# Tuning a minibinder for a DUF6647 domain protein

The target is a DUF6647 domain-containing protein from Roseobacteraceae.

Target sequence: MEGLIDLLLSFVEDHSAYNVAGMDHPVVVEVSRQDLTKQFFRGRAHMMPADGVEERLNALYVAGRDGPDVIFIVPAEEVSGASYFDNPHDNPLWREILLHELVHHAQNQQGGETWSCVSRGEAEAYEIGGVYLETLGLPDPMSNRNIWKDLYESC

Starting binder: GNFMSEEEAEKELYKLLRRMKKAKNEIELLLALREFMKAVKNGKLSKEILEELQEELEKILLEKGVPPQRIFHFSEEIEKKIEEQNQ

Backbone model:
Amino acid sequence: MEGLIDLLLSFVEDHSAYNVAGMDHPVVVEVSRQDLTKQFFRGRAHMMPADGVEERLNALYVAGRDGPDVIFIVPAEEVSGASYFDNPHDNPLWREILLHELVHHAQNQQGGETWSCVSRGEAEAYEIGGVYLETLGLPDPMSNRNIWKDLYESC
Amino acid sequence: GNFMSEEEAEKELYKLLRRMKKAKNEIELLLALREFMKAVKNGKLSKEILEELQEELEKILLEKGVPPQRIFHFSEEIEKKIEEQNQ
């Protein structure tokens, strides 16, 4: 896990202004979609799916207050393409999900200007994730990524 | 939008929510969402109205199949607008 975080943070550094040297690693915890859903909809219980599971939810970054930053992520075995790998953590689609949250970690550690508008942080994360998939020659599962990026940047 | 009353701004924002609900595809949805967020940013609206708009926006986007991760960032922008206006 630590080696993978180093690899993905190096990708963030190569495609952003962030310097990842000396950056603390977040704790990465694989959790069920039910637990991820419960965590995500805290404070918005009226929007919780009736069966307690939001299938479109893949990860959540939580900035630490008195402890480490945490990334909650779906089990790698549950992500499309996992069966092609002896180790599901080698699946680039799961790694891109993790990469998106690692961009938020870099933003939290160093991204003062990015936080002037919360949506710009999301635009940056989607841009870096798109470059990752393109670099690997993979199809992009996100439709209209550039329109979404522009929408998030327009704040 | 500079000279709209609160009532006029509210009506315009609900019109944009209806446009999102009627959107036939993702591009139409995103264009209406862009105009909605622009109008929220430029308008002066009470906390109560902004909270109602936020809840309706979330419901519509979830109904349209937008992943919650993408929705709640717009909710956070509305929450920031509420905080700015209460100062």
């Amino acid at each position: 896990m630590e080696g993978l975080i180093d690899l993905l943070l190096s990708f963030v550094e190569d495609h952003s202004a962030y310097n990842v040297a000396g950056m603390d690693h977040p704790v990465v915890v694989e959790v069920s979609r039910q637990d991820l859903t419960k965590q995500f909809f805290r404070g918005r219980a009226h929007m919780m799916p009736a069966d307690g599971v939001e299938e479109r939810l893949n990860a959540l970054y939580v900035a630490g207050r008195d402890g480490p930053d945490v990334i909650f992520i779906v089990p790698a075995e549950e992500v499309s393409g996992a069966s092609y790998f002896d180790n599901p953590h080698d699946n680039p689609l799961w790694r891109e999900i993790l990469l998106h949250e690692l961009v938020h970690h870099a933003q939290n550690q160093q991204g003062g200007e990015t936080w002037s508008c919360v949506s710009r942080g999301e635009a940056e994360a989607y841009e870096i994730g798109g470059v990752y998939l393109e670099t690997l020659g993979l199809p992009d599962p996100m439709s209209n990524r550039n329109i979404w990026k522009d929408l998030y940047e327009s704040c | 939008g500079n000279f709209m009353s609160e009532e006029e701004a509210e009506k315009e924002l609900y019109k944009l929510l209806r446009r999102m609900k009627k959107a036939k595809n993702e591009i139409e949805l995103l264009l209406a969402l862009r105009e909605f967020m622009k109008a929220v940013k430029n308008g002066k609206l009470s906390k109560e109205i902004l909270e109602e708009l936020q809840e309706e926006l979330e419901k519509i986007l979830l109904e349209k199949g937008v992943p919650p991760q993408r929705i709640f960032h717009f909710s956070e922008e509305i929450e920031k607008k509420i905080e700015e206006q209460n100062q």

Every structure and effect described here comes from computer prediction, not measurement.

1. Does I71V hurt the binder's predicted binding? Ile71, in the binder's fourth helix, only grazes the target's Tyr152. No, modelled binding is essentially unchanged, and the starting design stays as the working design. Valine makes no lasting target contact, so the missing methyl group probably contributed little.

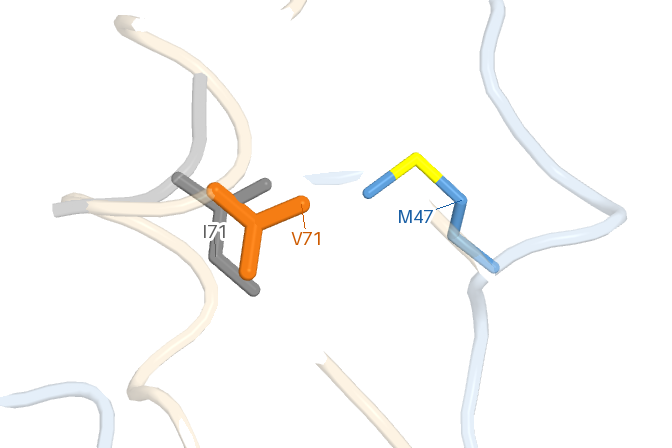
The I71V substitution near target Met47, with the old side chain in gray, the new one in orange and target residues in blue. Here and below, any dashes link polar atoms that lie close in one sampled model; the text goes by what most predictions agree on, which may be fewer bonds.

2. Will G65N+F72I let the binder engage the target more strongly? The binder's loop residue Gly65 hydrogen-bonds through its backbone to target Arg56, while its Phe72 rests against target Phe40, Phe41 and Arg44. Yes, more strongly in the prediction, and both substitutions are kept. Asn65 adds a side-chain hydrogen bond to Arg56, and Ile72 trades Phe41 for the target's Met47. Either the polar link or the reshaped hydrophobic contact could be responsible.

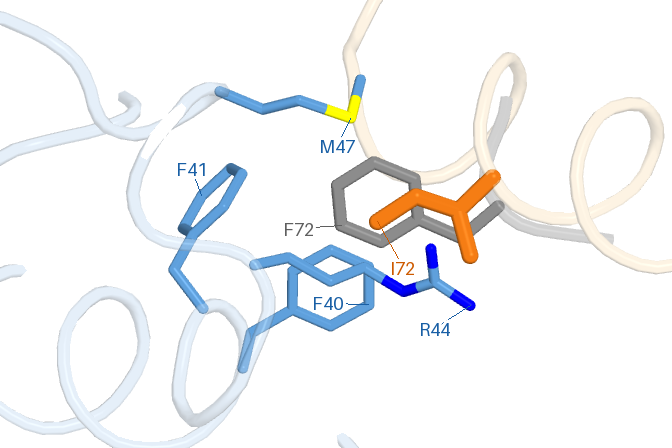
F72I with target Phe40, Phe41, Arg44 and Met47.

3. Does binding get worse or better with K41E+P67S? Lys41, in the binder's second helix, hydrogen-bonds to the backbone of target Cys155, and the binder's loop residue Pro67 lies against target Arg56. Much worse, most likely, so the mutant is dropped. The model cannot place it reliably, leaving no contacts to interpret. Reversing a charge or loosening the loop might each do harm.

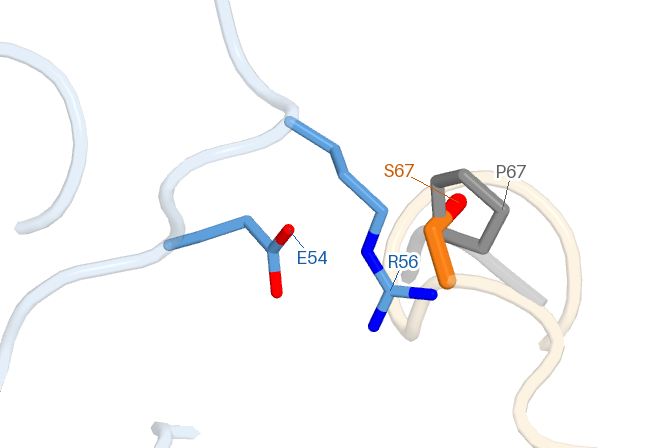
P67S with target Glu54 and Arg56.

4. Is R70H expected to hurt binding? Arg70, in the binder's fourth helix, leans on target Met142 and Trp148. No, it helps greatly in the model and joins the working design. His70 keeps Trp148, meets the target's Tyr126 and Tyr152, and hydrogen-bonds to the latter. A compact polar ring seems to suit this aromatic cluster better than a long, charged chain.

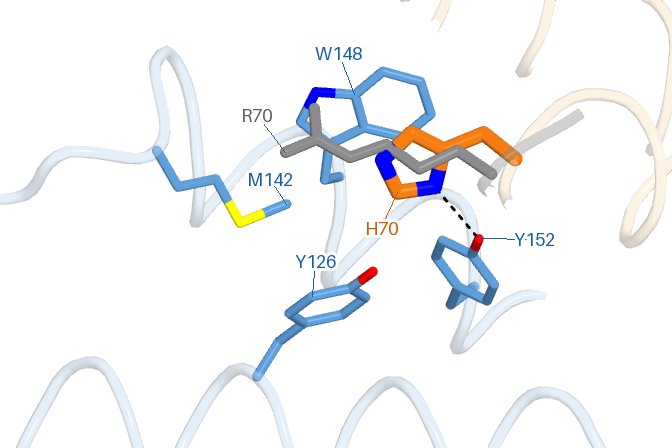
R70H with target Tyr126, Met142, Trp148 and Tyr152.

5. Will L30M strengthen the binder's hold? Leu30, in its second helix, sits against target Ile147 and Trp148. No, the predicted hold is far weaker, and leucine stays. Methionine keeps both partners and reaches target Leu151, but binder Glu26 loses its hydrogen bond to target Ser143, and binder Ile27 leaves Ile147. The longer side chain may nudge this end of the helix out of place.

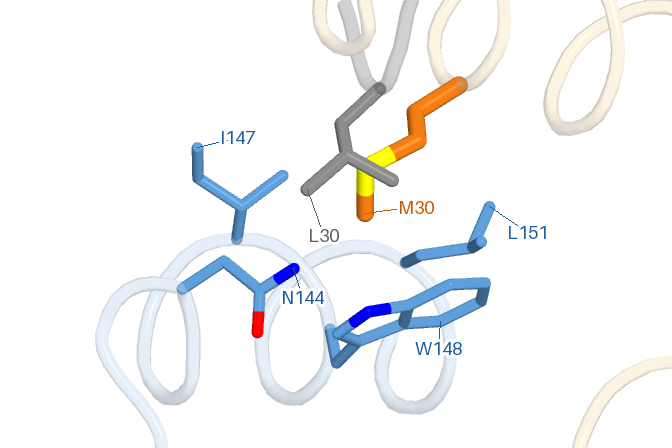
L30M with target Asn144, Ile147, Trp148 and Leu151.

6. Which way does binding go with F74L? Phe74, in the binder's fourth helix, touches target Trp148, Leu151 and Tyr152. Much worse, the model suggests, so the mutant is set aside. Leucine retains only Trp148, and the bond from binder Glu26 to target Ser143 disappears. With its present neighbors, the smaller side chain apparently leaves this hydrophobic patch underfilled.

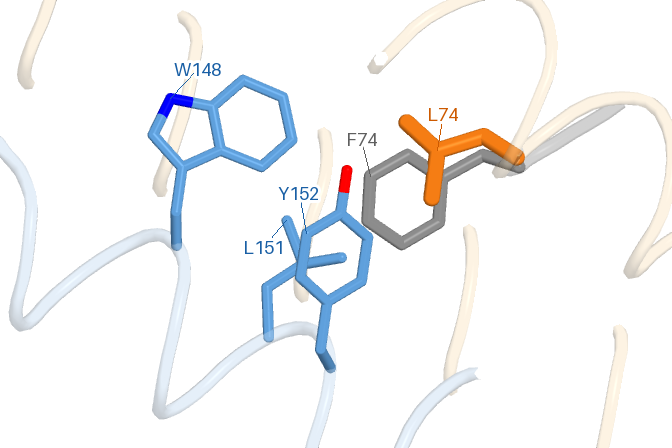
F74L with target Trp148, Leu151 and Tyr152.

7. Does P67Y hurt binding? In the working design, loop residue Pro67 just brushes target Arg56. Yes, it hurts predicted binding, and proline remains. Tyrosine makes fuller contact with Arg56 and nothing is visibly lost, so the contacts do not explain the decline.

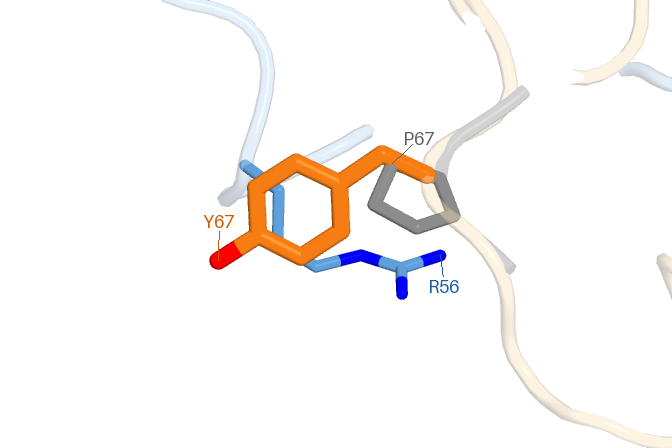
P67Y with target Arg56.

8. Will K41H+N42H let the binder engage more strongly? In its second helix, Lys41 now hydrogen-bonds to the backbone of target Ser154, while Asn42 has no stable partner. Yes, the computed engagement is stronger, and both histidines carry forward. His41 settles against target Cys155, and His42 stays free. A ring may fit the target's tail better than lysine does, though neither substitution is tested alone.

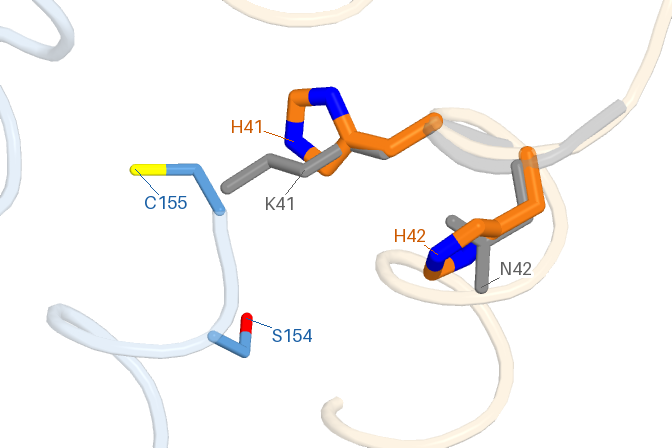
K41H+N42H with target Ser154 and Cys155.

9. Is binding worse or better with E26D+L30Y? In the binder's second helix, Glu26 hydrogen-bonds to target Ser143 and Asn144, and Leu30 contacts target Ile147 and Trp148. Far worse, by prediction, and neither change is kept. Asp26 loses both bonds, plausibly because it is too short. Tyr30 holds leucine's partners, but binder Ile27 slips off Ile147, as it does with L30M. Lost reach and added bulk could both contribute.

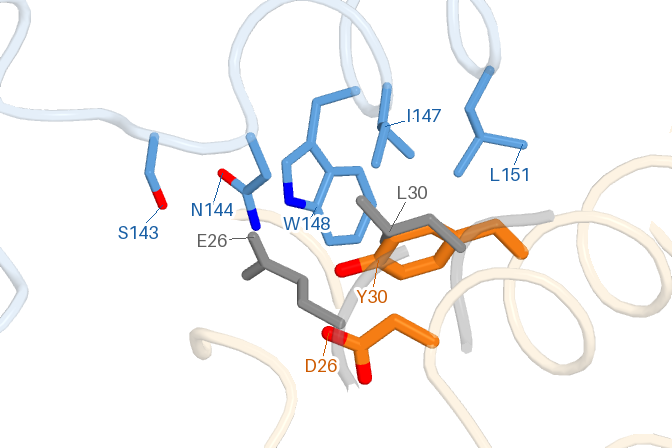
E26D+L30Y with target Ser143, Asn144, Ile147, Trp148 and Leu151.

10. Does E58G+F74M+E76Q hurt binding? Glu58, in the binder's third helix, skims target His46. In its fourth, Phe74 meets target Leu151 and Tyr152, and Glu76 forms a salt bridge with target Arg44. Yes, modelled binding suffers badly, and all three are discarded. Met74 keeps both partners, but Gly58 touches nothing, Gln76 hardly reaches Arg44, and binder Glu26 and Ile27 lose contacts. Removing two acids near that arginine may matter, as may putting flexible glycine in a helix.

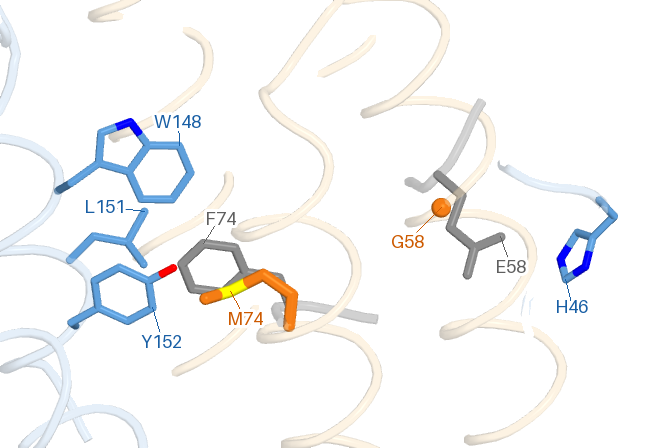
F74M and E58G with target His46, Trp148, Leu151 and Tyr152.

11. Will E77S tighten the interaction? Glu77, in the binder's fourth helix, hydrogen-bonds to target Ser119. Yes, the predicted interaction is stronger, and serine enters the working design. Ser77 only lightly touches target Cys117 and Val118, but binder Met37 now meets Val118 and binder His73 hydrogen-bonds to target Glu122. Although a few other contacts fade, a small, neutral residue may let this region settle closer to the target's loop.

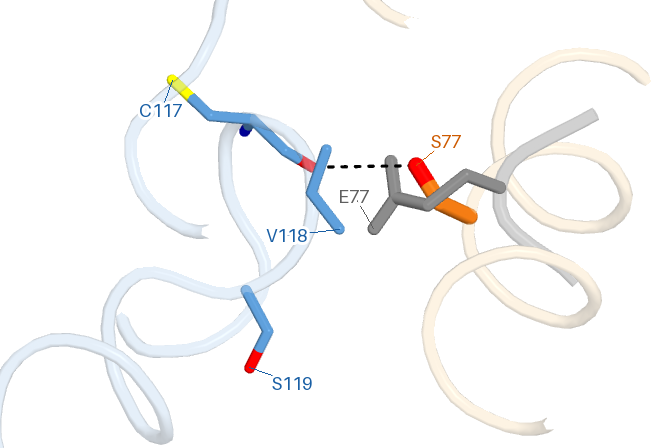
E77S with target Cys117, Val118 and Ser119.

12. Does binding fall or rise with L53V? Leu53, in the binder's third helix, has no lasting contact with the target. Most likely neither, according to the model, so leucine stays. Valine also remains clear of the interface, which probably explains the indifference.

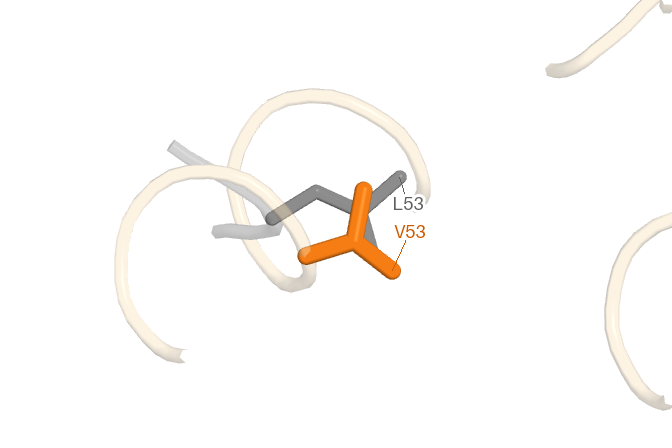
L53V, with no target residue near enough to draw.

13. Does H73V+E76K hurt binding? In the binder's fourth helix, His73 hydrogen-bonds to target Glu122 and touches target Tyr152, while Glu76 pairs with target Arg44. No, predicted binding is about the same, and the working design is unchanged. Val73 keeps both neighbors without the hydrogen bond, and Lys76 turns to target Trp115. Either the lost polar links are dispensable or the new contacts offset them.

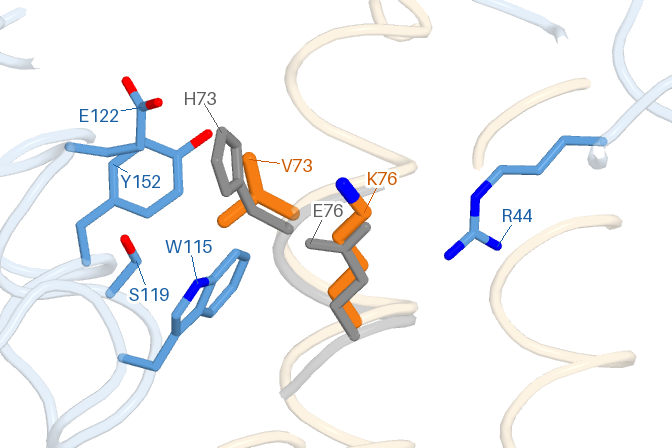
H73V+E76K with target Arg44, Trp115, Ser119, Glu122 and Tyr152.

14. Will R34I+H73V+F74L let the binder engage more strongly? Arg34, in its second helix, lies against target Leu151. Its His73 contacts target Glu122 and Tyr152, and its Phe74 spans target Val118, Trp148, Leu151 and Tyr152. Yes, more strongly in the model, and all three are adopted. Ile34 and Val73 keep their predecessors' partners, while Leu74 holds Leu151 and Tyr152. Binder Met37 gains Leu151, and binder Val66 gains Trp148. F74L alone fares badly in an earlier design, so these neighbors may be covering what leucine leaves open. No single substitution can take the credit.

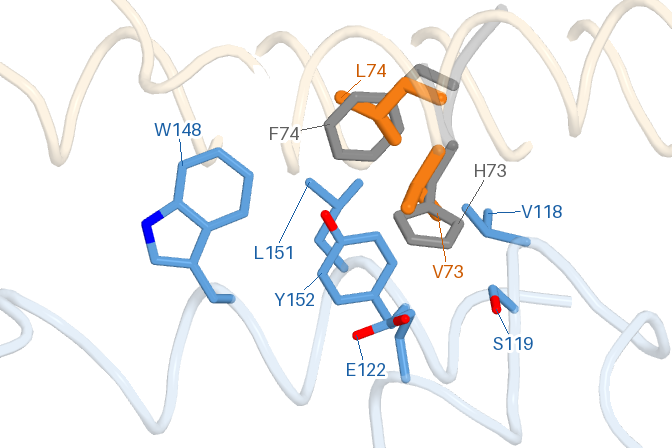
F74L and H73V with target Val118, Ser119, Glu122, Trp148, Leu151 and Tyr152.

15. Is the P67E mutant a worse or better binder? Its parent's loop residue Pro67 makes only glancing contact with target Arg56. Most likely neither, going by the prediction, and proline is retained. Glu67 lies along Arg56 without forming a salt bridge, while binder Gln69 loses target Leu57. As with tyrosine, more contact with this arginine brings no computed benefit.

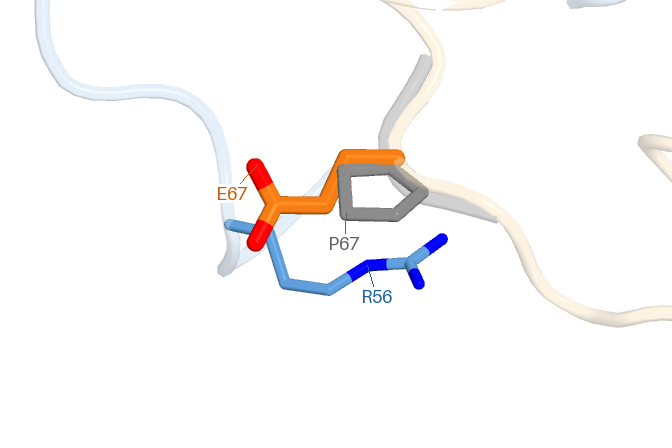
P67E with target Arg56.

16. Does K38Q hurt binding? Lys38, in the binder's second helix, rests against target Ser154. No, expected binding hardly moves, and lysine stays. Glutamine only brushes Ser154 and neighboring Cys155, suggesting that this peripheral contact contributes little.

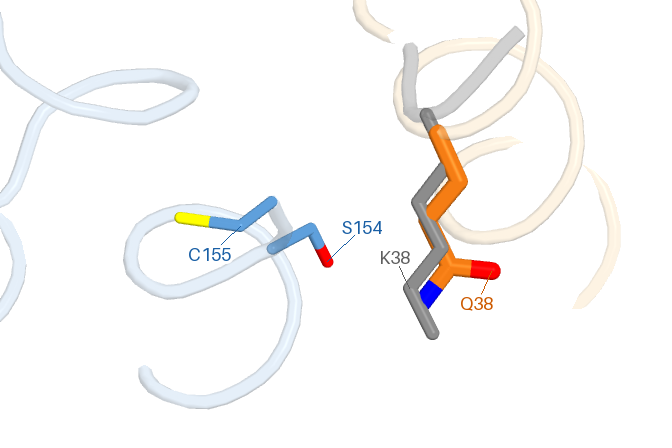
K38Q with target Ser154 and Cys155.

The best design overall is mutant 14, which carries R34I+K41H+N42H+G65N+R70H+F72I+H73V+F74L+E77S. Its modelled interface is confident, and its predicted binding is far better than the starting binder's.

Final binder: GNFMSEEEAEKELYKLLRRMKKAKNEIELLLALIEFMKAVHHGKLSKEILEELQEELEKILLEKNVPPQHIIVLSESIEKKIEEQNQ

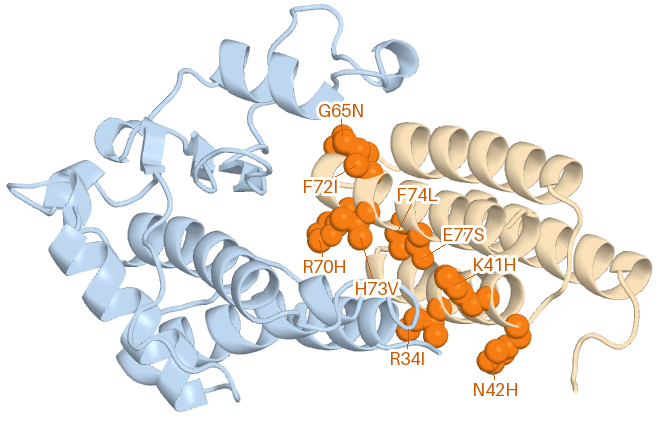
The final complex, with the target in pale blue, the binder in pale orange and the substituted side chains as orange spheres.

So what does this target want? The predictions favor close hydrophobic cover for its Ile147, Trp148, Leu151 and Tyr152, supplied by binder positions 27, 30, 33, 34, 37, 66, 73 and 74. Leucine is preferred at 30, and the choice between phenylalanine and leucine at 74 appears to depend on the surroundings. The clearest single gain is histidine at binder position 70, among the target's aromatic rings. A second patch, formed by target Phe40, Phe41 and Met47, takes the binder's nonpolar Leu62, Pro68, Ile71 and Ile72.

Around these patches, the predictions favor a small, neutral residue at binder position 77, beside target Val118. The best design also links binder Glu26 to target Ser143 and Asn144, binder Asn65 to target Arg56, and binder Glu58 and Glu79 to target Arg44, with histidines at 41 and 42 toward the target's tail. These features are never tested singly.

The predictions argue against longer or bulkier side chains at binder position 30 and tyrosine at 67. Shortening Glu26, removing Glu58 and making position 41 acidic are also suspect, although each appears only alongside other substitutions.